User: The target is a TF-B3 domain-containing protein from Solanum.

Target sequence: MQKPWQIKKNLTHDEIVVGMLIIPFFEMFKYILRYWTLDVSKSLDNGCRVCVDMWDITEENIPKKYEVGSVWFRKLFNENFSLWSIELFKGRRLGVGDKIGIYWDPRSTTLVFKLLSQVDS

Starting minibinder: DFASFSAESQVRTFFRLGGGERIPPEYFVNALVELFDLDFSDEQRATLISFLEAKDYDAFFDYVLENQ

Predicted structure:
């Protein structure tokens, strides 16, 4: 069964240059933050990095778990949130216009990522 | 602990990270009702708005959590 991606987006120039994914509050809350404890949410609100585990299932027969501590969220200005993973951006060679999908598994407290399409240039 | 499925934690997080002290109370109450799919009457929404206008956040949270 295909799992509908809760957060889908095409990557922008700024996201690629900086190496981060920007997620607006409504999507971040609806799919992710609502399942976090108030204490973890307060850390995020205070500007702390919040580390999460992440699986990359772009190649479903070769799932990749990213190194512990290498993936984190951080609050940006104006109720936006950033997801950071240098190994993801470099390892998947993410580029402007690429489409990605993310969902949160609240039981395992884990992100799941898939590169949905890449722009051929 | 990382995970919570508590309605209280969700409402408080939505308020804290969603600008509950900053944005106009009517907009915030409407966003809350829509996101949590709450069945609040116009009178109940007006009550919540009045709590936010008065900055009585304890009353706001108590009301939301009791009447959902």
């Amino acid at each position: 069964m295909q799992k509908p991606w809760q957060i889908k987006k095409n990557l922008t120039h700024d996201e690629i240059v900086v190496g981060m994914l920007i997620i607006p509050f409504f999507e971040m809350f609806k799919y992710i933050l609502r399942y976090w404890t108030l204490d973890v949410s307060k850390s995020l609100d205070n500007g702390c990095r919040v580390c999460v585990d992440m699986w990359d299932i772009t190649e479903e027969n070769i799932p990749k778990k990213y190194e512990v501590g290498s993936v984190w969220f951080r609050k940006l200005f104006n109720e936006n949130f950033s997801l950071w993973s240098i190994e993801l951006f470099k390892g998947r060679r993410l580029g402007v216009g690429d489409k990605i999908g993310i969902y949160w598994d609240p039981r395992s407290t884990t992100l799941v990522f898939k590169l949905l399409s890449q722009v051929d240039s | 602990d990382f995970a919570s499925f508590s309605a209280e934690s969700q409402v408080r997080t939505f308020f804290r990270l969603g600008g509950g002290e900053r944005i106009p109370p009517e907009y915030f109450v409407n966003a809350l009702v829509e996101l949590f799919d709450l069945d609040f009457s116009d009178e109940q929404r007006a009550t919540l708005i009045s709590f936010l206008e008065a900055k009585d956040y304890d009353a706001f949270f108590d009301y939301v959590l009791e009447n959902q």

Advisor: Every structure and binding outcome here comes from computed predictions, not from measurement.

User: The binder's Phe14, in its first helix, rests against the target's Phe25 and Phe29. Does lysine in place of Phe14 give stronger binding than the starting design?

Advisor: No, predicted binding weakens, so the starting design remains the baseline. The mutant has no reliable pose, but a charged side chain probably suits this aromatic patch poorly.

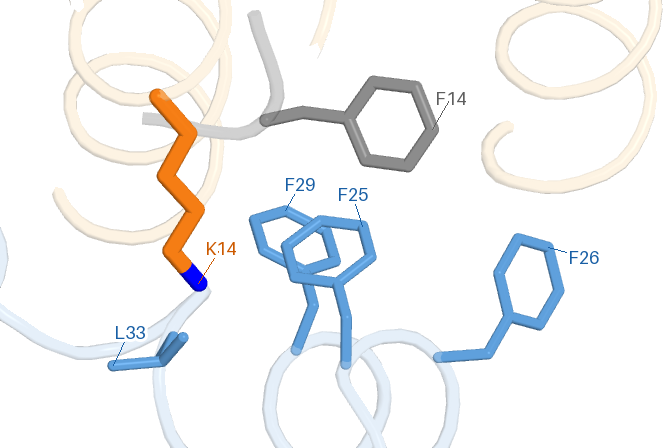
Lysine in place of Phe14, overlaid on the earlier pose near target Phe25, Phe26, Phe29 and Leu33, with the old side chain gray, the new one orange and the target's residues blue. Dashes in these pictures mark polar contacts in a single prediction; the discussion ignores those that don't recur across predictions.

User: Binder loop residue Ile23 has no lasting contact with the target. Rate glutamine in place of Ile23: helps, hurts, or neutral?

Advisor: It helps in the prediction, and this mutant becomes the baseline. Gln23 grazes the target's Glu79, while the binder's Thr13 loses contact with target Ser41. A polar amide may suit that acidic neighbor better than isoleucine does.

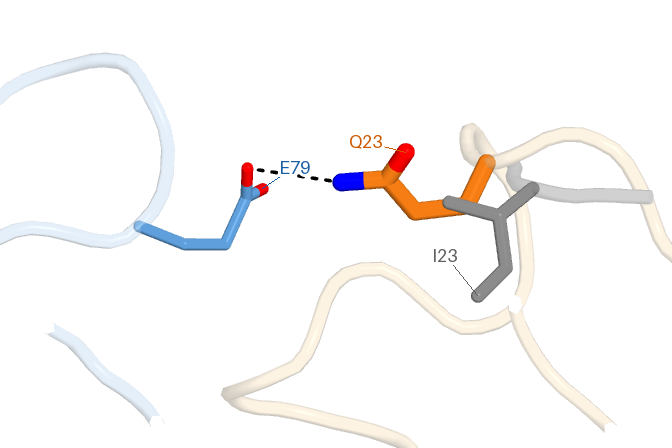
Glutamine in place of Ile23, with target Glu79.

User: Ala31, in the binder's second helix, just brushes target Phe26. Is glycine in place of Ala31 an upgrade?

Advisor: No, a large predicted downgrade, with no dependable pose. So light a contact hardly explains that; glycine may instead loosen the helix.

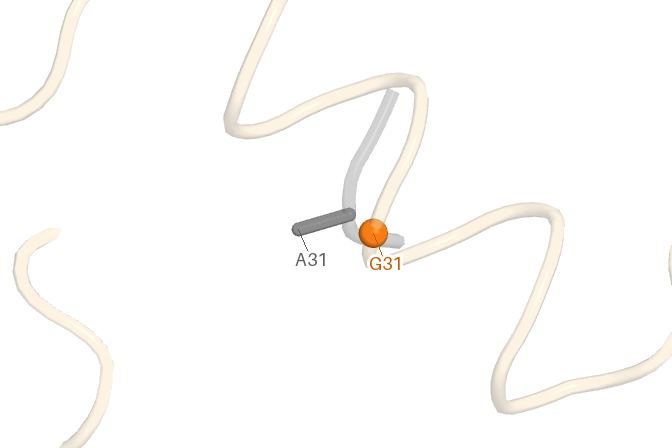
Glycine in place of Ala31, with no target residue near enough to draw.

User: Binder Phe14 lies against target Phe25 and Phe29, and binder Glu34 grazes target Phe26. Do alanine in place of Phe14 and histidine in place of Glu34 together strengthen binding?

Advisor: No, predicted binding weakens sharply, and the pose is uncertain. Losing the aromatic ring is a plausible cause, given the lysine result, but the two substitutions cannot be separated.

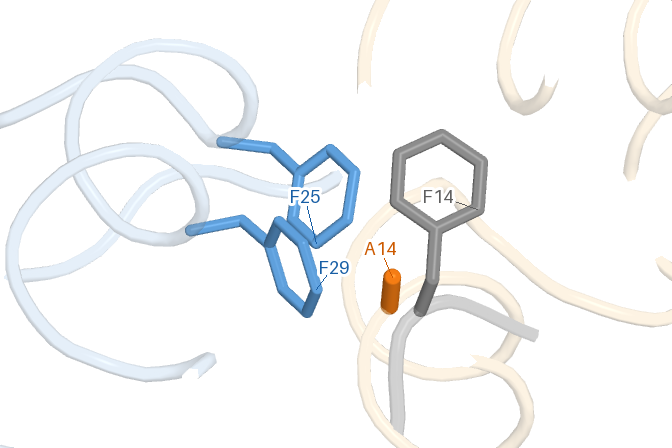
Alanine in place of Phe14, overlaid on the earlier pose near target Phe25 and Phe29.

User: Phe2, in the binder's opening loop, nestles among target Trp36, Val40, Val50, Trp104 and Thr109, with a backbone hydrogen bond to Thr37. How would you rate leucine in place of Phe2?

Advisor: It is predicted to hurt badly, and no trustworthy pose emerges. Leucine is also hydrophobic, so this pocket seems to need the size and flat shape of the ring.

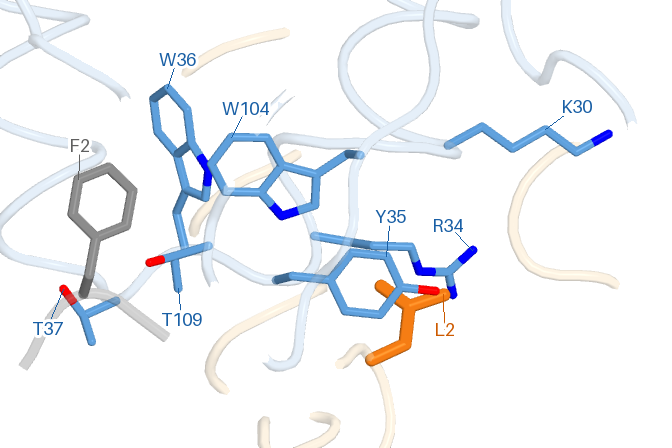
Leucine in place of Phe2, overlaid on the earlier pose near target Trp36, Thr37, Trp104 and Thr109.

User: Ser4, in the same binder loop, shares a backbone hydrogen bond with target Tyr35 and leans on Thr37. Is tyrosine in place of Ser4 an upgrade?

Advisor: No, the model shows a steep downgrade and cannot place the binder with confidence. A bulky ring may not fit where the two backbones run so close.

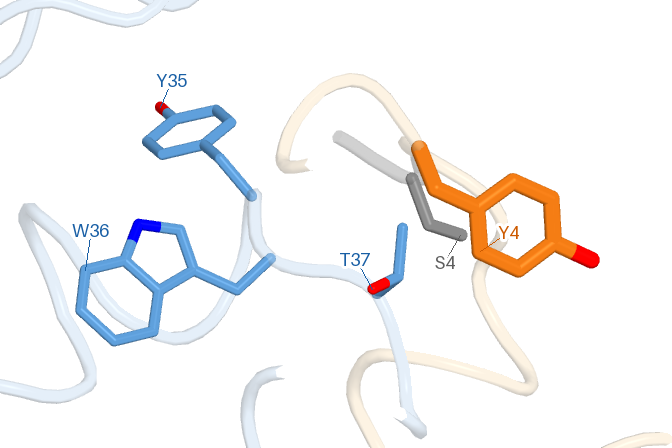
Tyrosine in place of Ser4, with target Tyr35, Trp36 and Thr37.

User: In the binder's first helix, Thr13 touches target Phe29 and Leu33, while Leu17 touches target Phe25, Leu33, Asp45 and Phe81. Does isoleucine in place of Thr13, with methionine in place of Leu17, beat the baseline?

Advisor: No, computed binding is much weaker, with no reliable pose. Both new side chains are hydrophobic, which suggests that shape or the threonine hydroxyl matters here. Either substitution could be responsible.

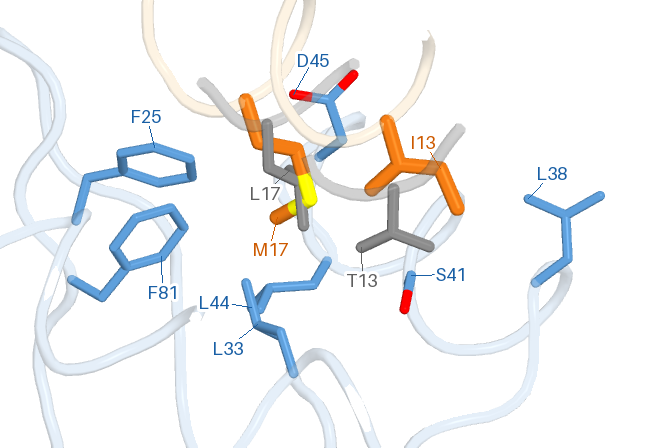
Isoleucine in place of Thr13 and methionine in place of Leu17, with target Phe25, Leu33, Ser41, Asp45 and Phe81.

User: Binder loop residue Phe5 sits against target Tyr35 and Pro106, and Ser9, in the binder's first helix, skims target Trp36, Thr37 and Leu38. Rate isoleucine in place of Phe5 plus proline in place of Ser9.

Advisor: The pair hurts greatly in the prediction and leaves the pose unresolved. Isoleucine may cover the target's rings less well, or proline may distort the helix.

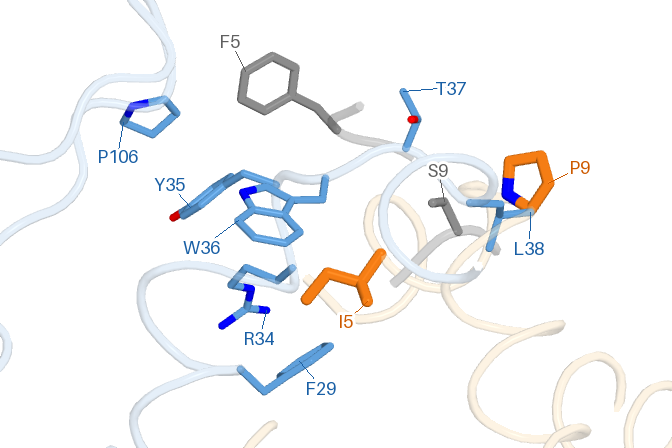
Isoleucine in place of Phe5 and proline in place of Ser9, overlaid on the earlier pose near target Tyr35, Trp36, Leu38 and Pro106.

User: Arg16, in the binder's first helix, lies against target Lys42 and Asp45, with its positive charge near the lysine's. Is isoleucine in place of Arg16 an upgrade?

Advisor: Yes, a predicted upgrade, and it carries forward. Ile16 touches the same two residues, and binder Thr13 regains contact with target Ser41. Isoleucine probably keeps the packing while removing the repulsion.

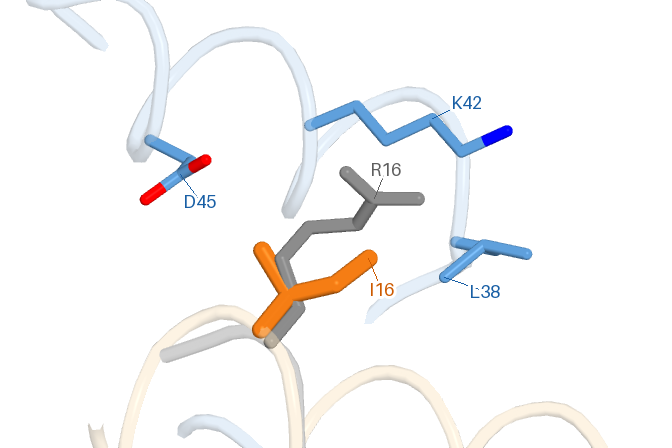
Isoleucine in place of Arg16, with target Leu38, Lys42 and Asp45.

User: Binder loop residue Ala3 lightly touches target Tyr35, Thr37, Pro106 and Thr109. Leu35, in the binder's second helix, meets target Phe26, Phe29 and Lys30. Do serine in place of Ala3 and valine in place of Leu35 strengthen binding?

Advisor: Yes, stronger binding is predicted, and both join the baseline. Ser3 hydrogen-bonds to the backbone of target Pro106, while Val35 keeps both phenylalanine contacts and drops Lys30. The new bond, a neater fit or both could account for the gain.

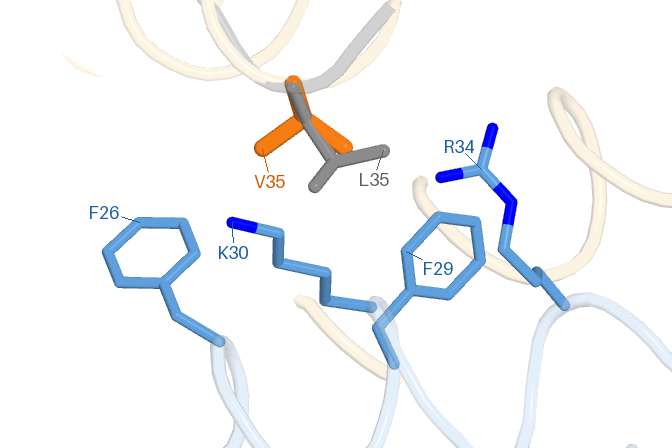
Valine in place of Leu35, with target Phe26, Phe29, Lys30 and Arg34.

User: Glu34, in the binder's second helix, now makes no consistent target contact. Rate aspartate in place of Glu34.

Advisor: Neutral in the prediction, so the baseline keeps glutamate. Asp34 also stays clear of the target, and shortening the acid presumably changes little.

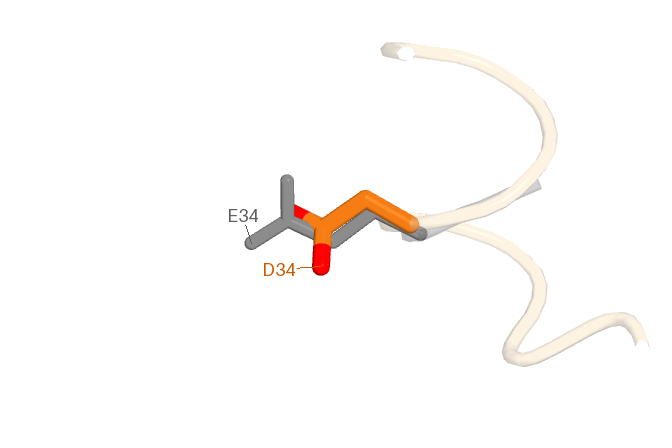
Aspartate in place of Glu34, with no target residue near enough to draw.

User: Binder Ile16 rests on target Lys42 and Asp45, while binder Glu34 stays off the interface. Is glutamate in place of Ile16, with aspartate in place of Glu34, an upgrade?

Advisor: No, a major predicted downgrade. Glu16 leaves both partners for target Leu38, and Asp34 grazes target Lys30. Binder Thr13 also shifts to Leu38, losing its hydrogen bond and packing with target Ser41, and binder Arg12 loses Leu38. Since Asp34 alone is neutral, Glu16 is the likely cause, perhaps repelled by target Asp45.

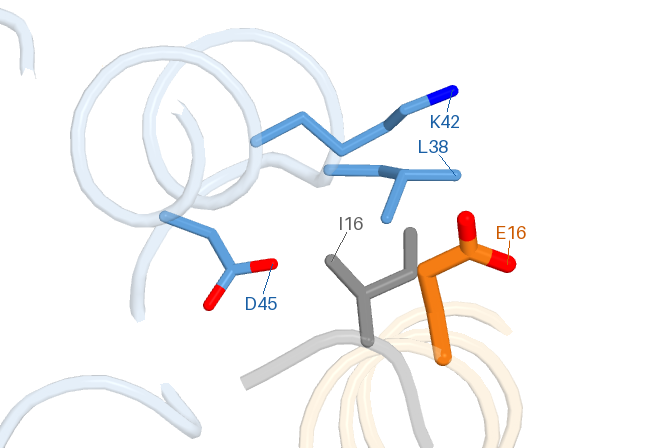
Glutamate in place of Ile16, with target Leu38, Lys42 and Asp45.

User: Binder Ser3 bonds to the backbone of target Pro106, and binder Leu17 sits among target Phe25, Leu33, Ser41, Leu44, Asp45 and Phe81. Do alanine in place of Ser3 and phenylalanine in place of Leu17 improve on the baseline?

Advisor: No, modelled binding falls a long way. Ala3 loses the hydrogen bond, while Phe17 keeps leucine's neighbors. Binder Phe5 gains contact with target Arg107, but binder Thr13 parts from target Ser41. The missing hydroxyl, crowding by the ring or both may be responsible.

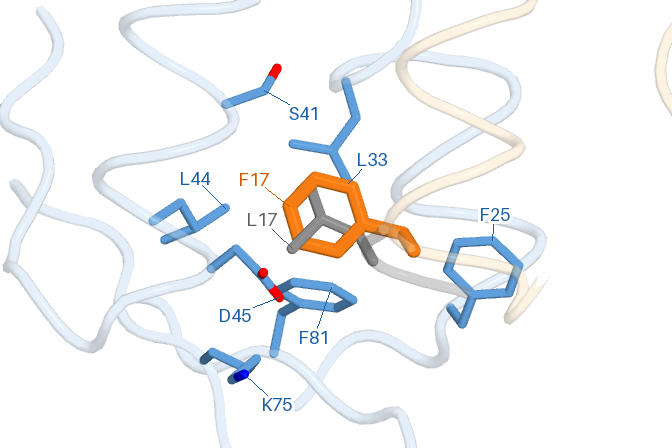
Phenylalanine in place of Leu17, with target Phe25, Leu33, Ser41, Leu44, Asp45 and Phe81.

User: Binder Phe2 occupies the pocket of target Trp36, Val40, Val50, Val52, Trp104 and Thr109. Tyrosine in place of Phe2: helps, hurts, or neutral?

Advisor: It hurts predicted binding. Tyr2 keeps target Val40, Val50 and the backbone bond to Thr37, and adds packing and a hydrogen bond at Cys51. However, it loses both tryptophans, Val52 and Thr109, and binder Asp1 loses its bond to target Thr37. The hydroxyl seems to pull the ring out of position.

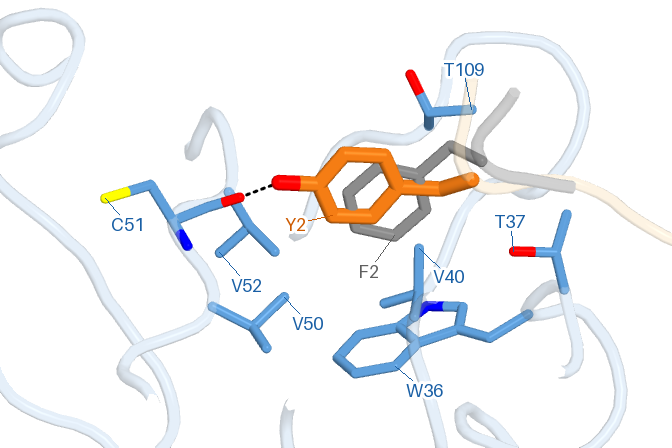
Tyrosine in place of Phe2, with target Trp36, Thr37, Val40, Val50 and Cys51.

User: Binder Ser4 still pairs backbones with target Tyr35 and touches Thr37. Is proline in place of Ser4 an upgrade?

Advisor: No, a severe predicted downgrade. Pro4 holds no stable contact, binder Phe2 loses target Val50 and its bond to Thr37, and binder Ser3 loses its bond to target Pro106. Proline is rigid and lacks a backbone NH, so it likely breaks the pairing and dislodges the loop.

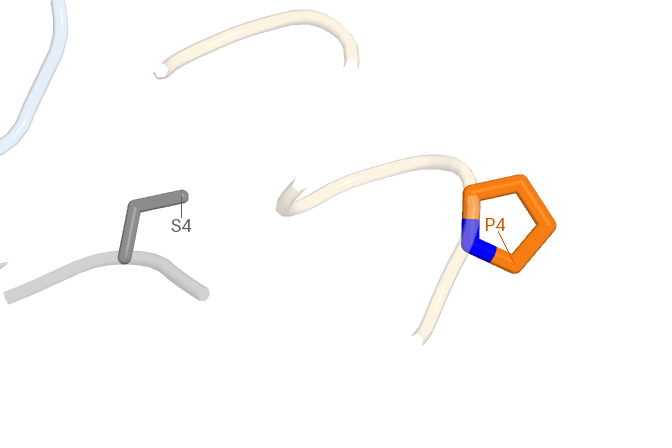
Proline in place of Ser4, with the earlier binder overlaid on the new pose and no target residue near enough to draw.

User: Binder Phe2 fills that largely nonpolar pocket beside target Trp36 and Trp104. Does arginine in place of Phe2 bring stronger binding?

Advisor: No, binding is expected to be far weaker. Arg2 finds no lasting contact, and the binder's Asp1 and Ser3 lose their bonds to target Thr37 and Pro106. The pocket probably cannot accommodate a charge.

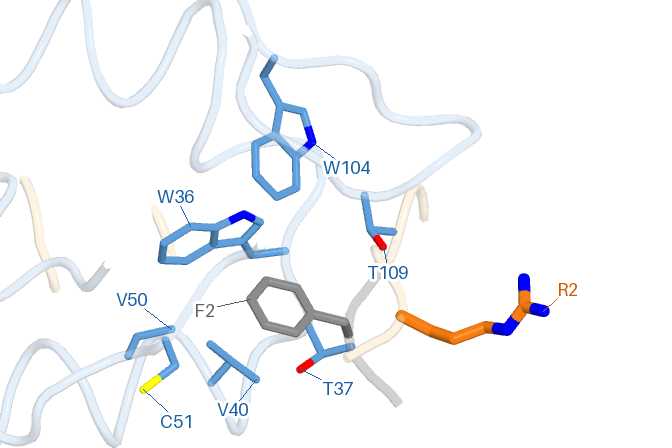
Arginine in place of Phe2, with target Trp36, Thr37, Val40, Val50 and Trp104.

User: Binder Leu17 is surrounded by target Phe25, Leu33, Ser41, Leu44, Asp45 and Phe81. Rate tyrosine in place of Leu17.

Advisor: It hurts heavily in the prediction, and no convincing pose appears. Tyrosine may be too large and polar for a hollow that leucine already fills.

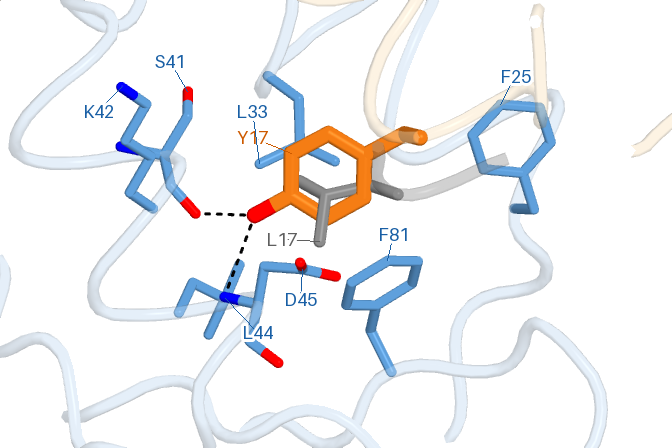
Tyrosine in place of Leu17, with target Phe25, Leu33, Ser41, Leu44, Asp45 and Phe81.

User: Which design comes out best, and what does this target want?

Advisor: The best carries Ser3, Ile16, Gln23 and Val35, and is predicted to bind far better than the start, with a confidently modelled interface.

Final sequence: DFSSFSAESQVRTFFILGGGERQPPEYFVNALVEVFDLDFSDEQRATLISFLEAKDYDAFFDYVLENQ

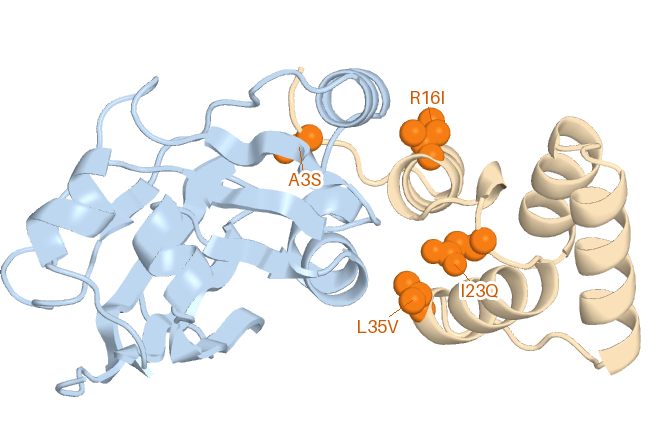
The final complex, with the target pale blue, the binder pale orange and the side chains that differ from the start as orange spheres.

In the binder's opening loop, the predictions favor phenylalanine at position 2, in the pocket by target Trp36 and Trp104, and a small residue at 4 whose backbone can pair with target Tyr35. Ser3 and Phe5 add contacts at target Pro106, though neither is tested alone.

In the first helix, they favor an aromatic ring at 14 against target Phe25, Phe26 and Phe29, leucine at 17 in the hollow by Leu33 and Phe81, and uncharged isoleucine at 16 beside Lys42 and Asp45. Binder Thr13 hydrogen-bonds to target Ser41. Farther along, the binder's polar Arg22 and Gln23 engage target Glu79, and its nonpolar Ala31, Val35 and Phe36 cover target Phe26 and Phe29.

The predictions argue against charge at binder positions 2, 14 and 16, leucine or tyrosine at 2, bulk or proline at 4, large rings at 17, and glycine at 31.